# A helical minibinder against a halobacterial output domain-containing protein

The starting design is an 87-residue minibinder that rests its first and fourth helices against a halobacterial output domain-containing protein from a Chloroflexota bacterium. All structures and binding outcomes here are computed, and none comes from a measurement.

Target sequence: MFNYERESRTPQSEAYLIENEHGSRARADLHFTPSIVYSTLCVPTDWSEDDIRDVIADLDDRIVRTADPFREDFVVTVWAGDELAVYSDEESLNDFAIAGAAASPRHPTRTDRAGPDEAADRHARG

Starting design: SELELKFRRLSRNIVKGGKREMDENEGASEEEKAEFVRKLDEALENLGESQEAFVKDIEKEFEKMGNVSEALRMNLQLAKDLLKQMQ

Co-folded model of the target and the binder:
């Protein structure tokens, strides 16, 4: 089971943090073209091939086909690694230096959370 | 036509979504899952003969499954709406 937090949305793109039942996190960037949805999916290095297949299928089911029921194909390029840092013009960039192991905001000014269904509804007009 | 292409793509995606939701259905036996998948594949194979029949057949199978997600219900409604536009 996966939980999704939408970090950004444009008329043709969305970005998500994805959390599995163990608290392990992946990131997906989605690009909606007229026929194909392209994704870059970054997963932790300790995820198995089955974990990757599972998240791709879940992402397709709950977000991609909900947002674009007319997609012809879903093409996913997978990278393995951990998020090193988030850089922005915000002064709080220095806060990414780890003070503890607790879940920290990835970007201090972005706290919006939306479910997969809400994201799909807004993107349908692309 | 553009509407016919959209309907075909939507139909394929509805079937894909239905199969995934049935696969995750804890209340269904393996035999029930296999029959559901067979029925959805059959409906999709016959899509070219009657788009109305496809929608009816899919609705029937989703009612049997129960517990259909809101997203999948909305996509089925979208197929009904698109079919109305094509008439």
């Amino acid at each position: 089971m996966f939980n999704y937090e939408r970090e950004s949305r444009t008329p043709q793109s969305e970005a998500y943090l994805i959390e599995n039942e163990h608290g392990s996190r992946a990131r997906a960037d989605l690009h909606f073209t007229p026929s194909i949805v392209y994704s870059t999916l970054c997963v932790p290095t300790d995820w198995s091939e089955d974990d990757i297949r599972d998240v791709i299928a879940d992402l397709d089911d709950r977000i991609v086909r909900t947002a674009d029921p007319f997609r012809e194909d879903f093409v996913v390029t997978v990278w393995a690694g951990d998020e090193l840092a988030v850089y922005s013009d915000e002064e709080s960039l220095n806060d990414f230096a780890i003070a503890g192991a607790a879940a920290s905001p990835r970007h201090p000014t972005r706290t919006d959370r939306a479910g997969p269904d809400e994201a799909a509804d807004r993107h349908a007009r692309g | 036509s553009e509407l016919e292409l959209k309907f075909r793509r939507l139909s394929r995606n509805i079937v894909k979504g239905g199969k995934r939701e049935m696969d995750e259905n804890e209340g269904a036996s393996e035999e029930e899952k296999a029959e559901f998948v067979r029925k959805l594949d059959e409906a999709l194979e016959n899509l070219g003969e009657s788009q109305e029949a496809f929608v009816k057949d899919i609705e029937k199978e989703f009612e049997k499954m129960g517990n259909v997600s809101e997203a999948l219900r909305m996509n089925l409604q979208l197929a009904k709406d698109l079919l109305k536009q094509m008439q």

Binder Lys6, Arg9, Leu10, Leu78 and Leu82 gather around Phe70 in a target loop, while Leu10, Asn75 and Leu78 cover the neighbouring Pro69. Binder Asn13 hydrogen-bonds to that loop's backbone, and Arg9 and Arg12 form salt bridges with target Glu72. Further along helix 1, Lys16 lies against target Arg65 and Arg20 pairs with target Asp58.

## The two helices around target Pro69

The first variant is S11A+N13R+L78M. Binder Ser11 has no consistent target contact, Asn13 bonds to the backbone of target Pro69 and Arg71, and Leu78 covers Pro69 and Phe70. The combination is predicted to destabilize the complex greatly, and the starting design remains the running best. No reliable binding mode emerges, so none of the changes can be singled out.

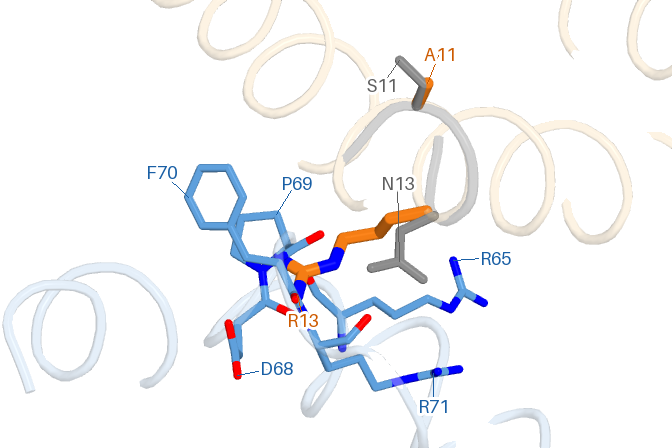
N13R and S11A are overlaid on the starting pose near target Arg65 and Asp68 to Arg71, with old side chains gray, new ones orange and target residues blue. These views use one predicted model apiece and draw its polar contacts as dashes; only those that persist from model to model count as bonds in the text.

A71K+N75D alters helix 4, where Ala71 grazes target Thr66 and Asn75 rests on target Pro69. Predicted affinity rises sharply, and this variant becomes the running best. Lys71 lies against target Arg65 and Thr66 and hydrogen-bonds to the Arg65 backbone, while Asp75 only brushes Pro69. The longer reach of lysine may outweigh its closeness to a like charge on Arg65, although either change could contribute.

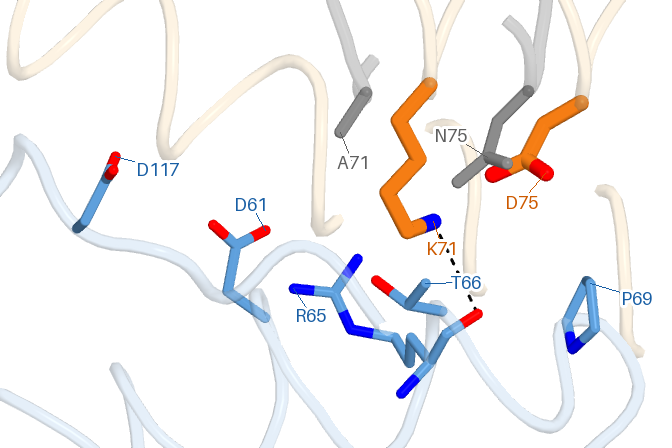
A71K and N75D are shown with target Asp61, Arg65, Thr66 and Pro69.

L10V+D75Q replaces a leucine covering target Pro69 and Phe70 and the aspartate at the edge of Pro69. In this binder, the pair severely impairs modelled binding, leaving no dependable pose. Valine is shorter than leucine and less suited to a helix, which may loosen the hydrophobic contact, but the lost charge could also matter.

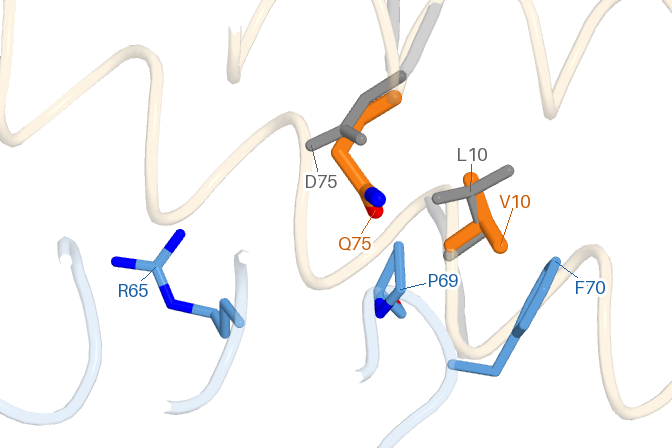
L10V and D75Q are overlaid on the earlier pose beside target Arg65, Pro69 and Phe70.

## Helix 1 along target Arg65 to Glu72

N13T+K16M+G17R involves Asn13, which hydrogen-bonds to target Arg65, Pro69 and Arg71, along with Lys16 near Arg71 and Gly17 at the fringe of Arg65. The computed result is a large loss in affinity, with no well-defined complex. Threonine may not reproduce the asparagine's bonds, and Arg17 would bring bulk and positive charge toward target Arg65.

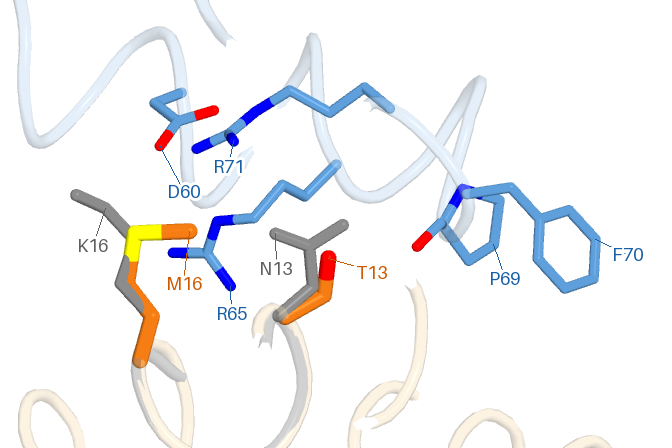
K16M and N13T are placed on the earlier pose near target Asp60, Arg65, Pro69 and Arg71.

In K6T+R12K, the outgoing lysine touches target Phe70, and the arginine holds both the backbone and the carboxylate of target Glu72. The pair greatly weakens predicted binding, and the binder's placement becomes uncertain. Lysine keeps the charge but lacks arginine's broad hydrogen-bonding head, while threonine may cover less of the aromatic ring.

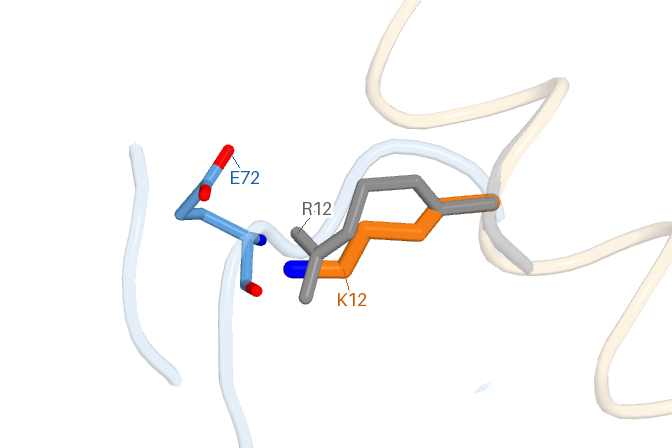
R12K is drawn on the earlier pose with target Glu72.

R8S+R12L+D75S replaces two arginines that pair with target Glu72 in the running best, plus the aspartate near target Pro69. The modelled complex is strongly destabilized and has no trustworthy arrangement. Neither serine nor leucine can form a salt bridge, so lost attraction to Glu72 is a plausible cause, though the effect of D75S cannot be separated.

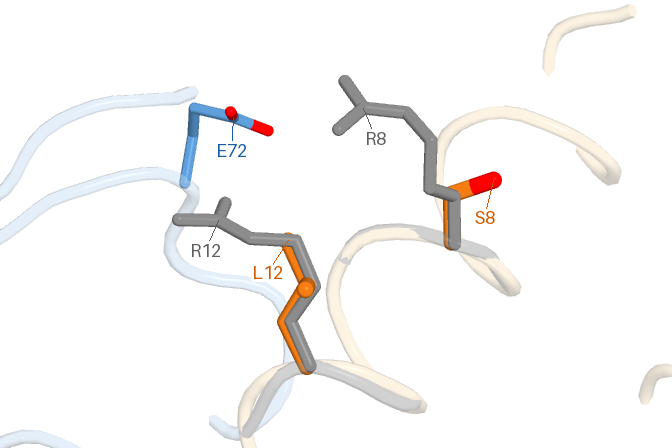
R12L and R8S are overlaid on the earlier pose next to target Glu72.

R9E+G17T changes Arg9, which lies across target Ser35 and Phe70 and pairs with Glu72, and Gly17, which skims target Arg65. Expected affinity falls far below that of the running best, and no clear pose remains. The charge reversal probably turns attraction to this acidic part of the loop into repulsion.

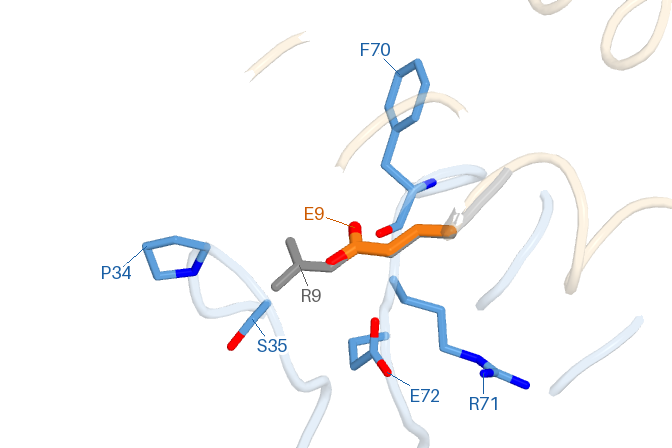
R9E is placed on the earlier pose among target Pro34, Ser35, Phe70 and Glu72.

## The Phe70 contact and its polar flanks

K16Y+G17K+L78W alters two helix 1 residues near target Arg71 and Arg65, together with the leucine on target Pro69 and Phe70. These changes are predicted to impair binding severely, and the new contacts cannot be assigned. Tryptophan may be too bulky for the leucine's space, and Lys17 could be repelled by target Arg65.

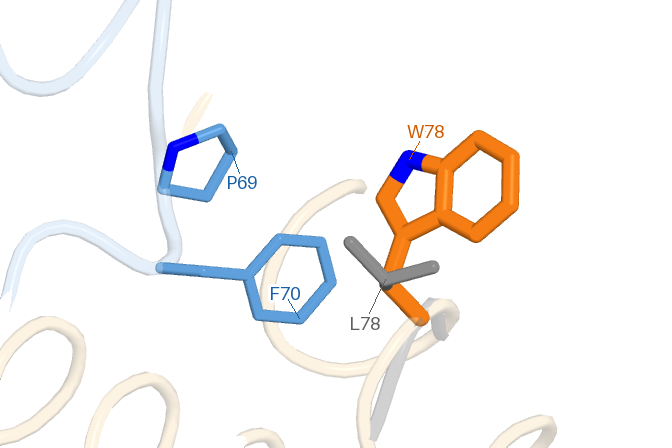
L78W is overlaid on the earlier pose against target Pro69 and Phe70.

R9K+R20K exchanges Arg9, which meets target Ser35, Phe70 and Glu72, and Arg20, which rests on target Ala57 and Asp61 and pairs with Asp58. The prediction is a large loss in affinity, without a credible binding mode. Since charge is conserved, arginine's reach or hydrogen-bond geometry probably matters at one or both sites.

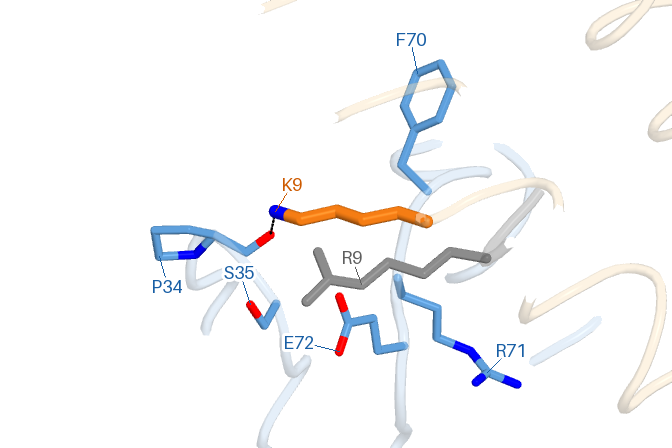
R9K is shown with target Pro34, Ser35, Phe70 and Glu72.

K16N+D75P+L78I replaces the lysine near target Arg71, the aspartate bordering Pro69 and the leucine over Pro69 and Phe70. The set greatly weakens computed binding and leaves the pose unresolved. Proline lacks the backbone amide hydrogen that a helix uses and may distort helix 4, while isoleucine's branching could alter the fit against the loop.

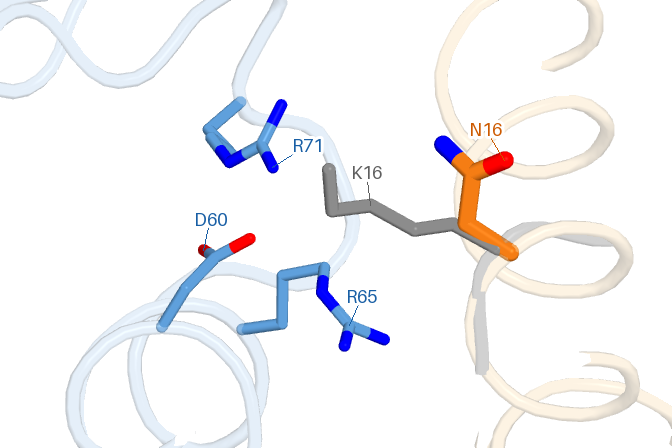
K16N is drawn on the earlier pose near target Asp60, Arg65 and Arg71.

K6V+E26N+L78H changes two binder residues that touch target Phe70, Lys6 and Leu78, and the loop residue Glu26, which has no lasting target contact. The predicted complex is much less stable, with no reliable geometry. A polar histidine is probably a poor substitute for leucine against the nonpolar rings of Pro69 and Phe70, though the other changes may add to the loss.

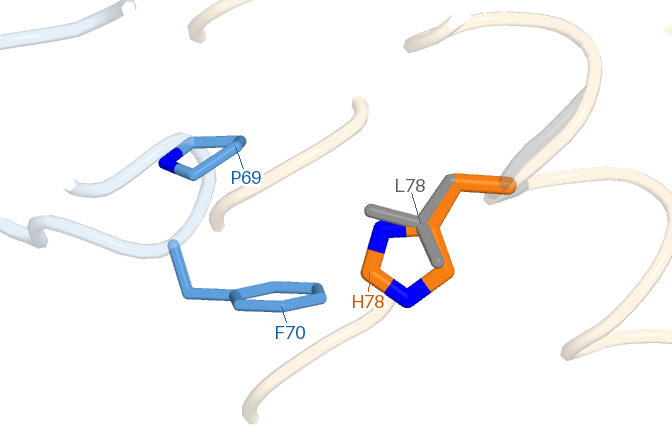
L78H is placed on the earlier pose beside target Pro69 and Phe70.

R9K+R20K+K71R again replaces the arginines paired with target Glu72 and Asp58, and also the lysine against target Arg65 and Thr66. Predicted affinity falls steeply relative to the running best. Lys9 keeps the Glu72 salt bridge and bonds to the target Pro34 backbone, and binder Arg71 gains a salt bridge with target Asp61. However, Lys20 disengages, and binder Arg12 and Asn13 lose hydrogen bonding to the loop. Compared with R9K+R20K alone, K71R restores a defined pose, but its added contacts apparently cannot offset the losses along helix 1.

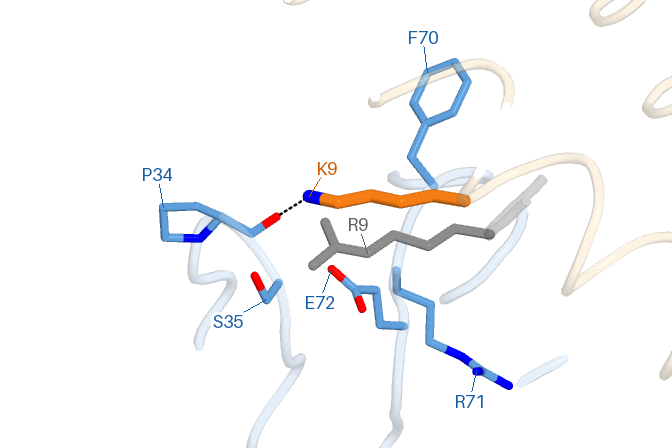
R9K in this variant is shown among target Pro34, Ser35 and Phe70 to Glu72.

R9H+D75R changes the arginine spanning target Ser35, Phe70 and Glu72 and the aspartate beside target Pro69. In this binder, the pair strongly impairs predicted binding, and no convincing pose is found. Histidine is shorter than arginine and mostly neutral, so it probably cannot keep the salt bridge, while Arg75 may be repelled by target Arg65.

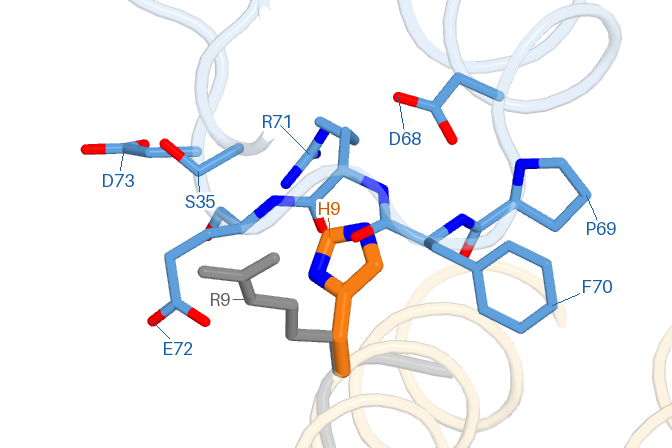
R9H is overlaid on the earlier pose near target Ser35 and Asp68 to Asp73.

## Binder positions 13 and 71 beside target Arg65

K6Q+N13R+G48E changes the lysine on target Phe70, the asparagine bonded to the target loop, and a helix 2 glycine with no regular target contact. The computed result is a gain in affinity, and the variant becomes the running best. Gln6 still touches Phe70, and Glu48 makes no persistent contact. Arg13 keeps the backbone bonds to target Pro69 and Arg71 and lies against Arg65, Arg71 and Glu72, despite the nearby positive charges.

The binder also shifts. Its Arg9 trades target Glu72 for Asp68 and bonds to the Ser35 backbone, Leu10 leaves Pro69, and Arg12 settles against Glu72 while losing its backbone bond there. The broader contact of Arg13 may favor this arrangement, but that change is not isolated. Its presence in the first variant suggests that the loss there depends on the accompanying residues.

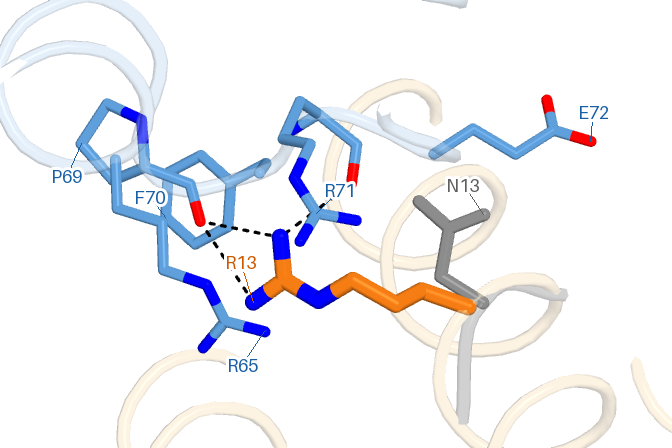
N13R is shown with target Arg65 and Pro69 to Glu72, with the previous binder overlaid on the new pose.

L5E+Q6K+R13N replaces Leu5, which has no stable target contact, and reverts Gln6 on target Phe70 and Arg13 on the loop backbone. The combination weakens predicted binding. The pose shifts again, with binder Arg9 returning from target Asp68 to Glu72, and Asn13 keeps the backbone bonds but covers less of the loop. Glu5 sits close to target Glu72, so charge repulsion may share responsibility with the reversions.

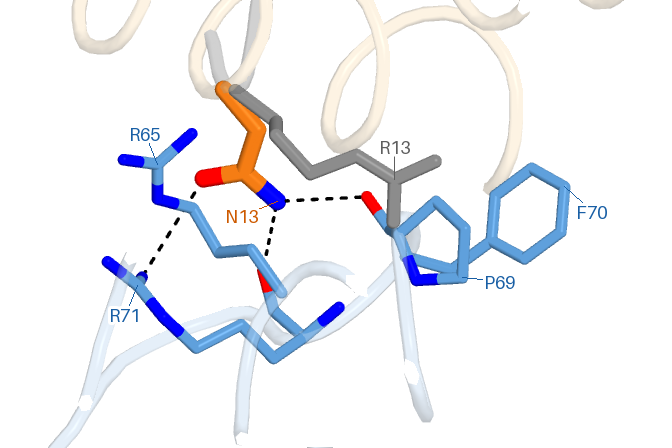
R13N is shown with target Arg65 and Pro69 to Arg71, with the previous binder overlaid on the new pose.

R13Y+K16Y+K71V replaces the loop-bound Arg13 and two lysines. In the running best, Lys16 pairs with target Glu72 and Asp73, and Lys71 with target Asp60 and Asp61. The changes heavily destabilize the modelled complex, leaving no secure pose. Loss of salt bridges at both acidic patches is a likely reason, and the tyrosine rings may also fit poorly.

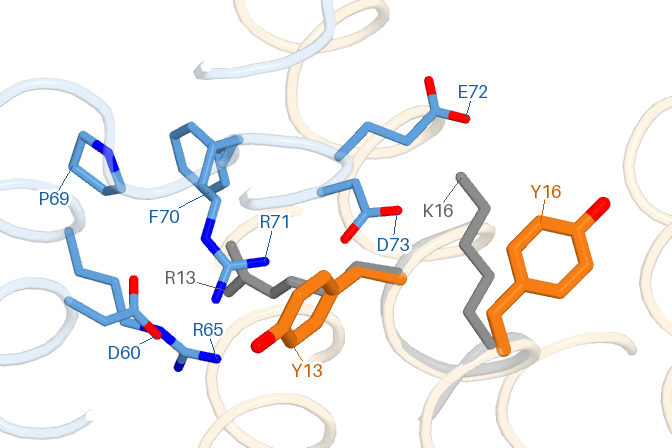
R13Y and K16Y are placed on the earlier pose near target Asp60, Arg65 and Pro69 to Asp73.

Q6K+R13N+K71A restores the starting residues at the positions touching target Phe70, the loop backbone, and Asp60 and Asp61. Predicted affinity drops sharply, and the interface is undetermined. Apart from Glu48, this variant differs from the earlier A71K+N75D design only by Ala71. That suggests an important role for binder Lys71, at least when Asp75 is present.

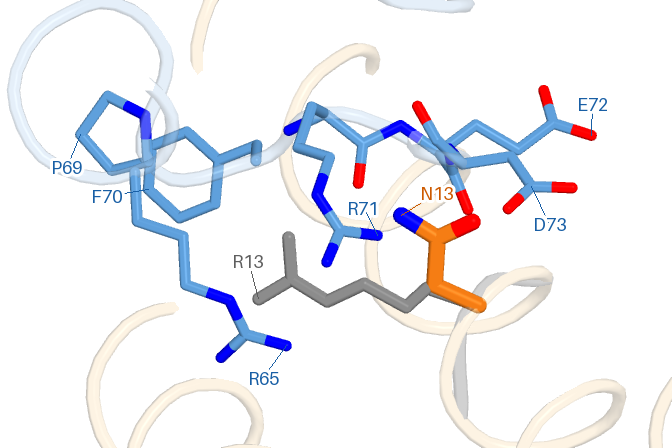
R13N is drawn on the earlier pose with target Arg65 and Pro69 to Asp73.

## The target's acidic patches

R9E+K71M changes Arg9, which bonds to the backbone of target Pro34 and Ser35 and pairs with Asp68, and Lys71, the partner of target Asp60 and Asp61. Together they are expected to impair binding severely, and no dependable complex results. Glutamate would probably be repelled by Asp68, while methionine offers roughly the length of lysine without its charge.

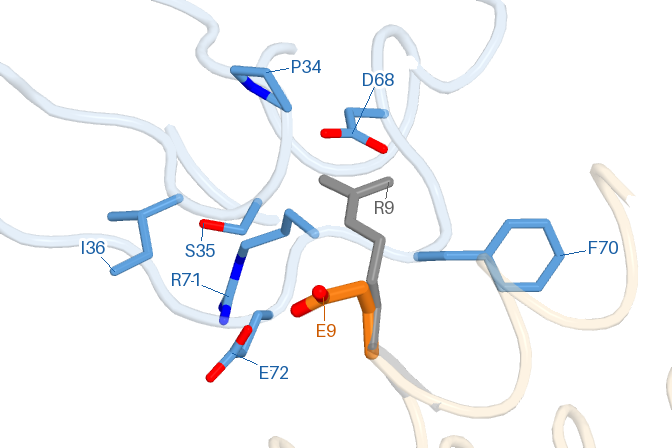
R9E is overlaid on the earlier pose among target Pro34, Ser35, Asp68, Phe70 and Glu72.

R13E+K16R alters the arginine bonded to the backbone of target Pro69 and Arg71 and the lysine paired with target Glu72 and Asp73. The prediction is a large loss in affinity, with no settled pose. A glutamate side chain cannot donate hydrogen bonds to backbone carbonyls and may be repelled by Glu72. K16R preserves charge, but a cost from its larger head cannot be excluded.

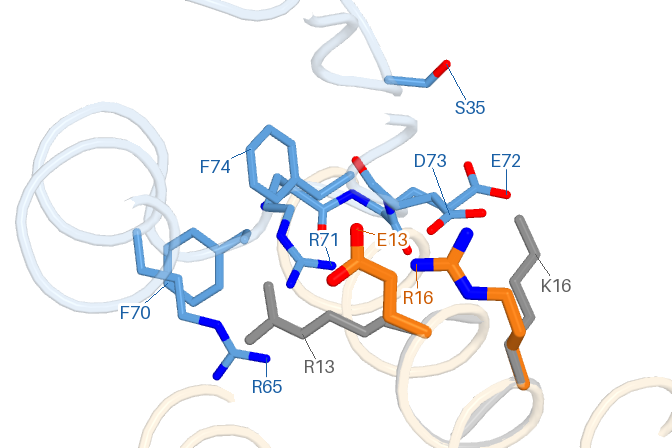
R13E and K16R are placed on the earlier pose near target Arg65 and Phe70 to Phe74.

## The interface as a whole

The best design overall carries A71K+N75D and K6Q+N13R+G48E. It has a confidently modelled interface and is predicted to bind far better than the starting design.

Final design: SELELQFRRLSRRIVKGGKREMDENEGASEEEKAEFVRKLDEALENLEESQEAFVKDIEKEFEKMGNVSEKLRMDLQLAKDLLKQMQ

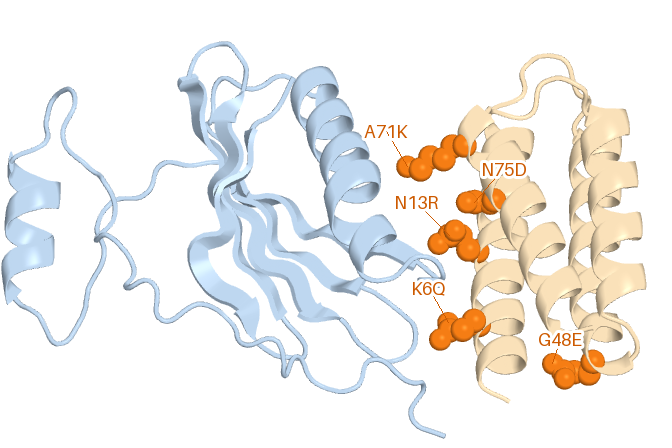
The whole final complex is shown with the target pale blue, the binder pale orange and side chains that differ from the start as orange spheres.

The predictions favor a nonpolar seat for target Phe70, formed by binder Leu10, Leu78 and Leu82 and edged by Gln6 and Arg9. Around it, they favor long, positively charged side chains on helix 1: Arg9 for target Asp68 and the Pro34 and Ser35 backbone, Arg12 for Glu72, and Lys16 for Glu72 and Asp73. Binder position 13 appears to need a hydrogen-bond donor that reaches the backbone of target Pro69 and Arg71. Asparagine and arginine both serve, with arginine in the best design. On helix 4, the favored pair is Lys71, facing target Asp60 and Asp61, and Asp75, which forms a salt bridge with target Arg65 in the final pose.

Because every variant combines changes, the rules for single positions remain inferences. The predictions disfavor variants that put acidic residues at binder positions 9 or 13, replace Arg9 or Arg12 even with lysine, or remove the charge at position 71. They also argue against exchanging Leu10 or Leu78 for residues of another shape, and against replacing Asp75 once Lys71 is in place.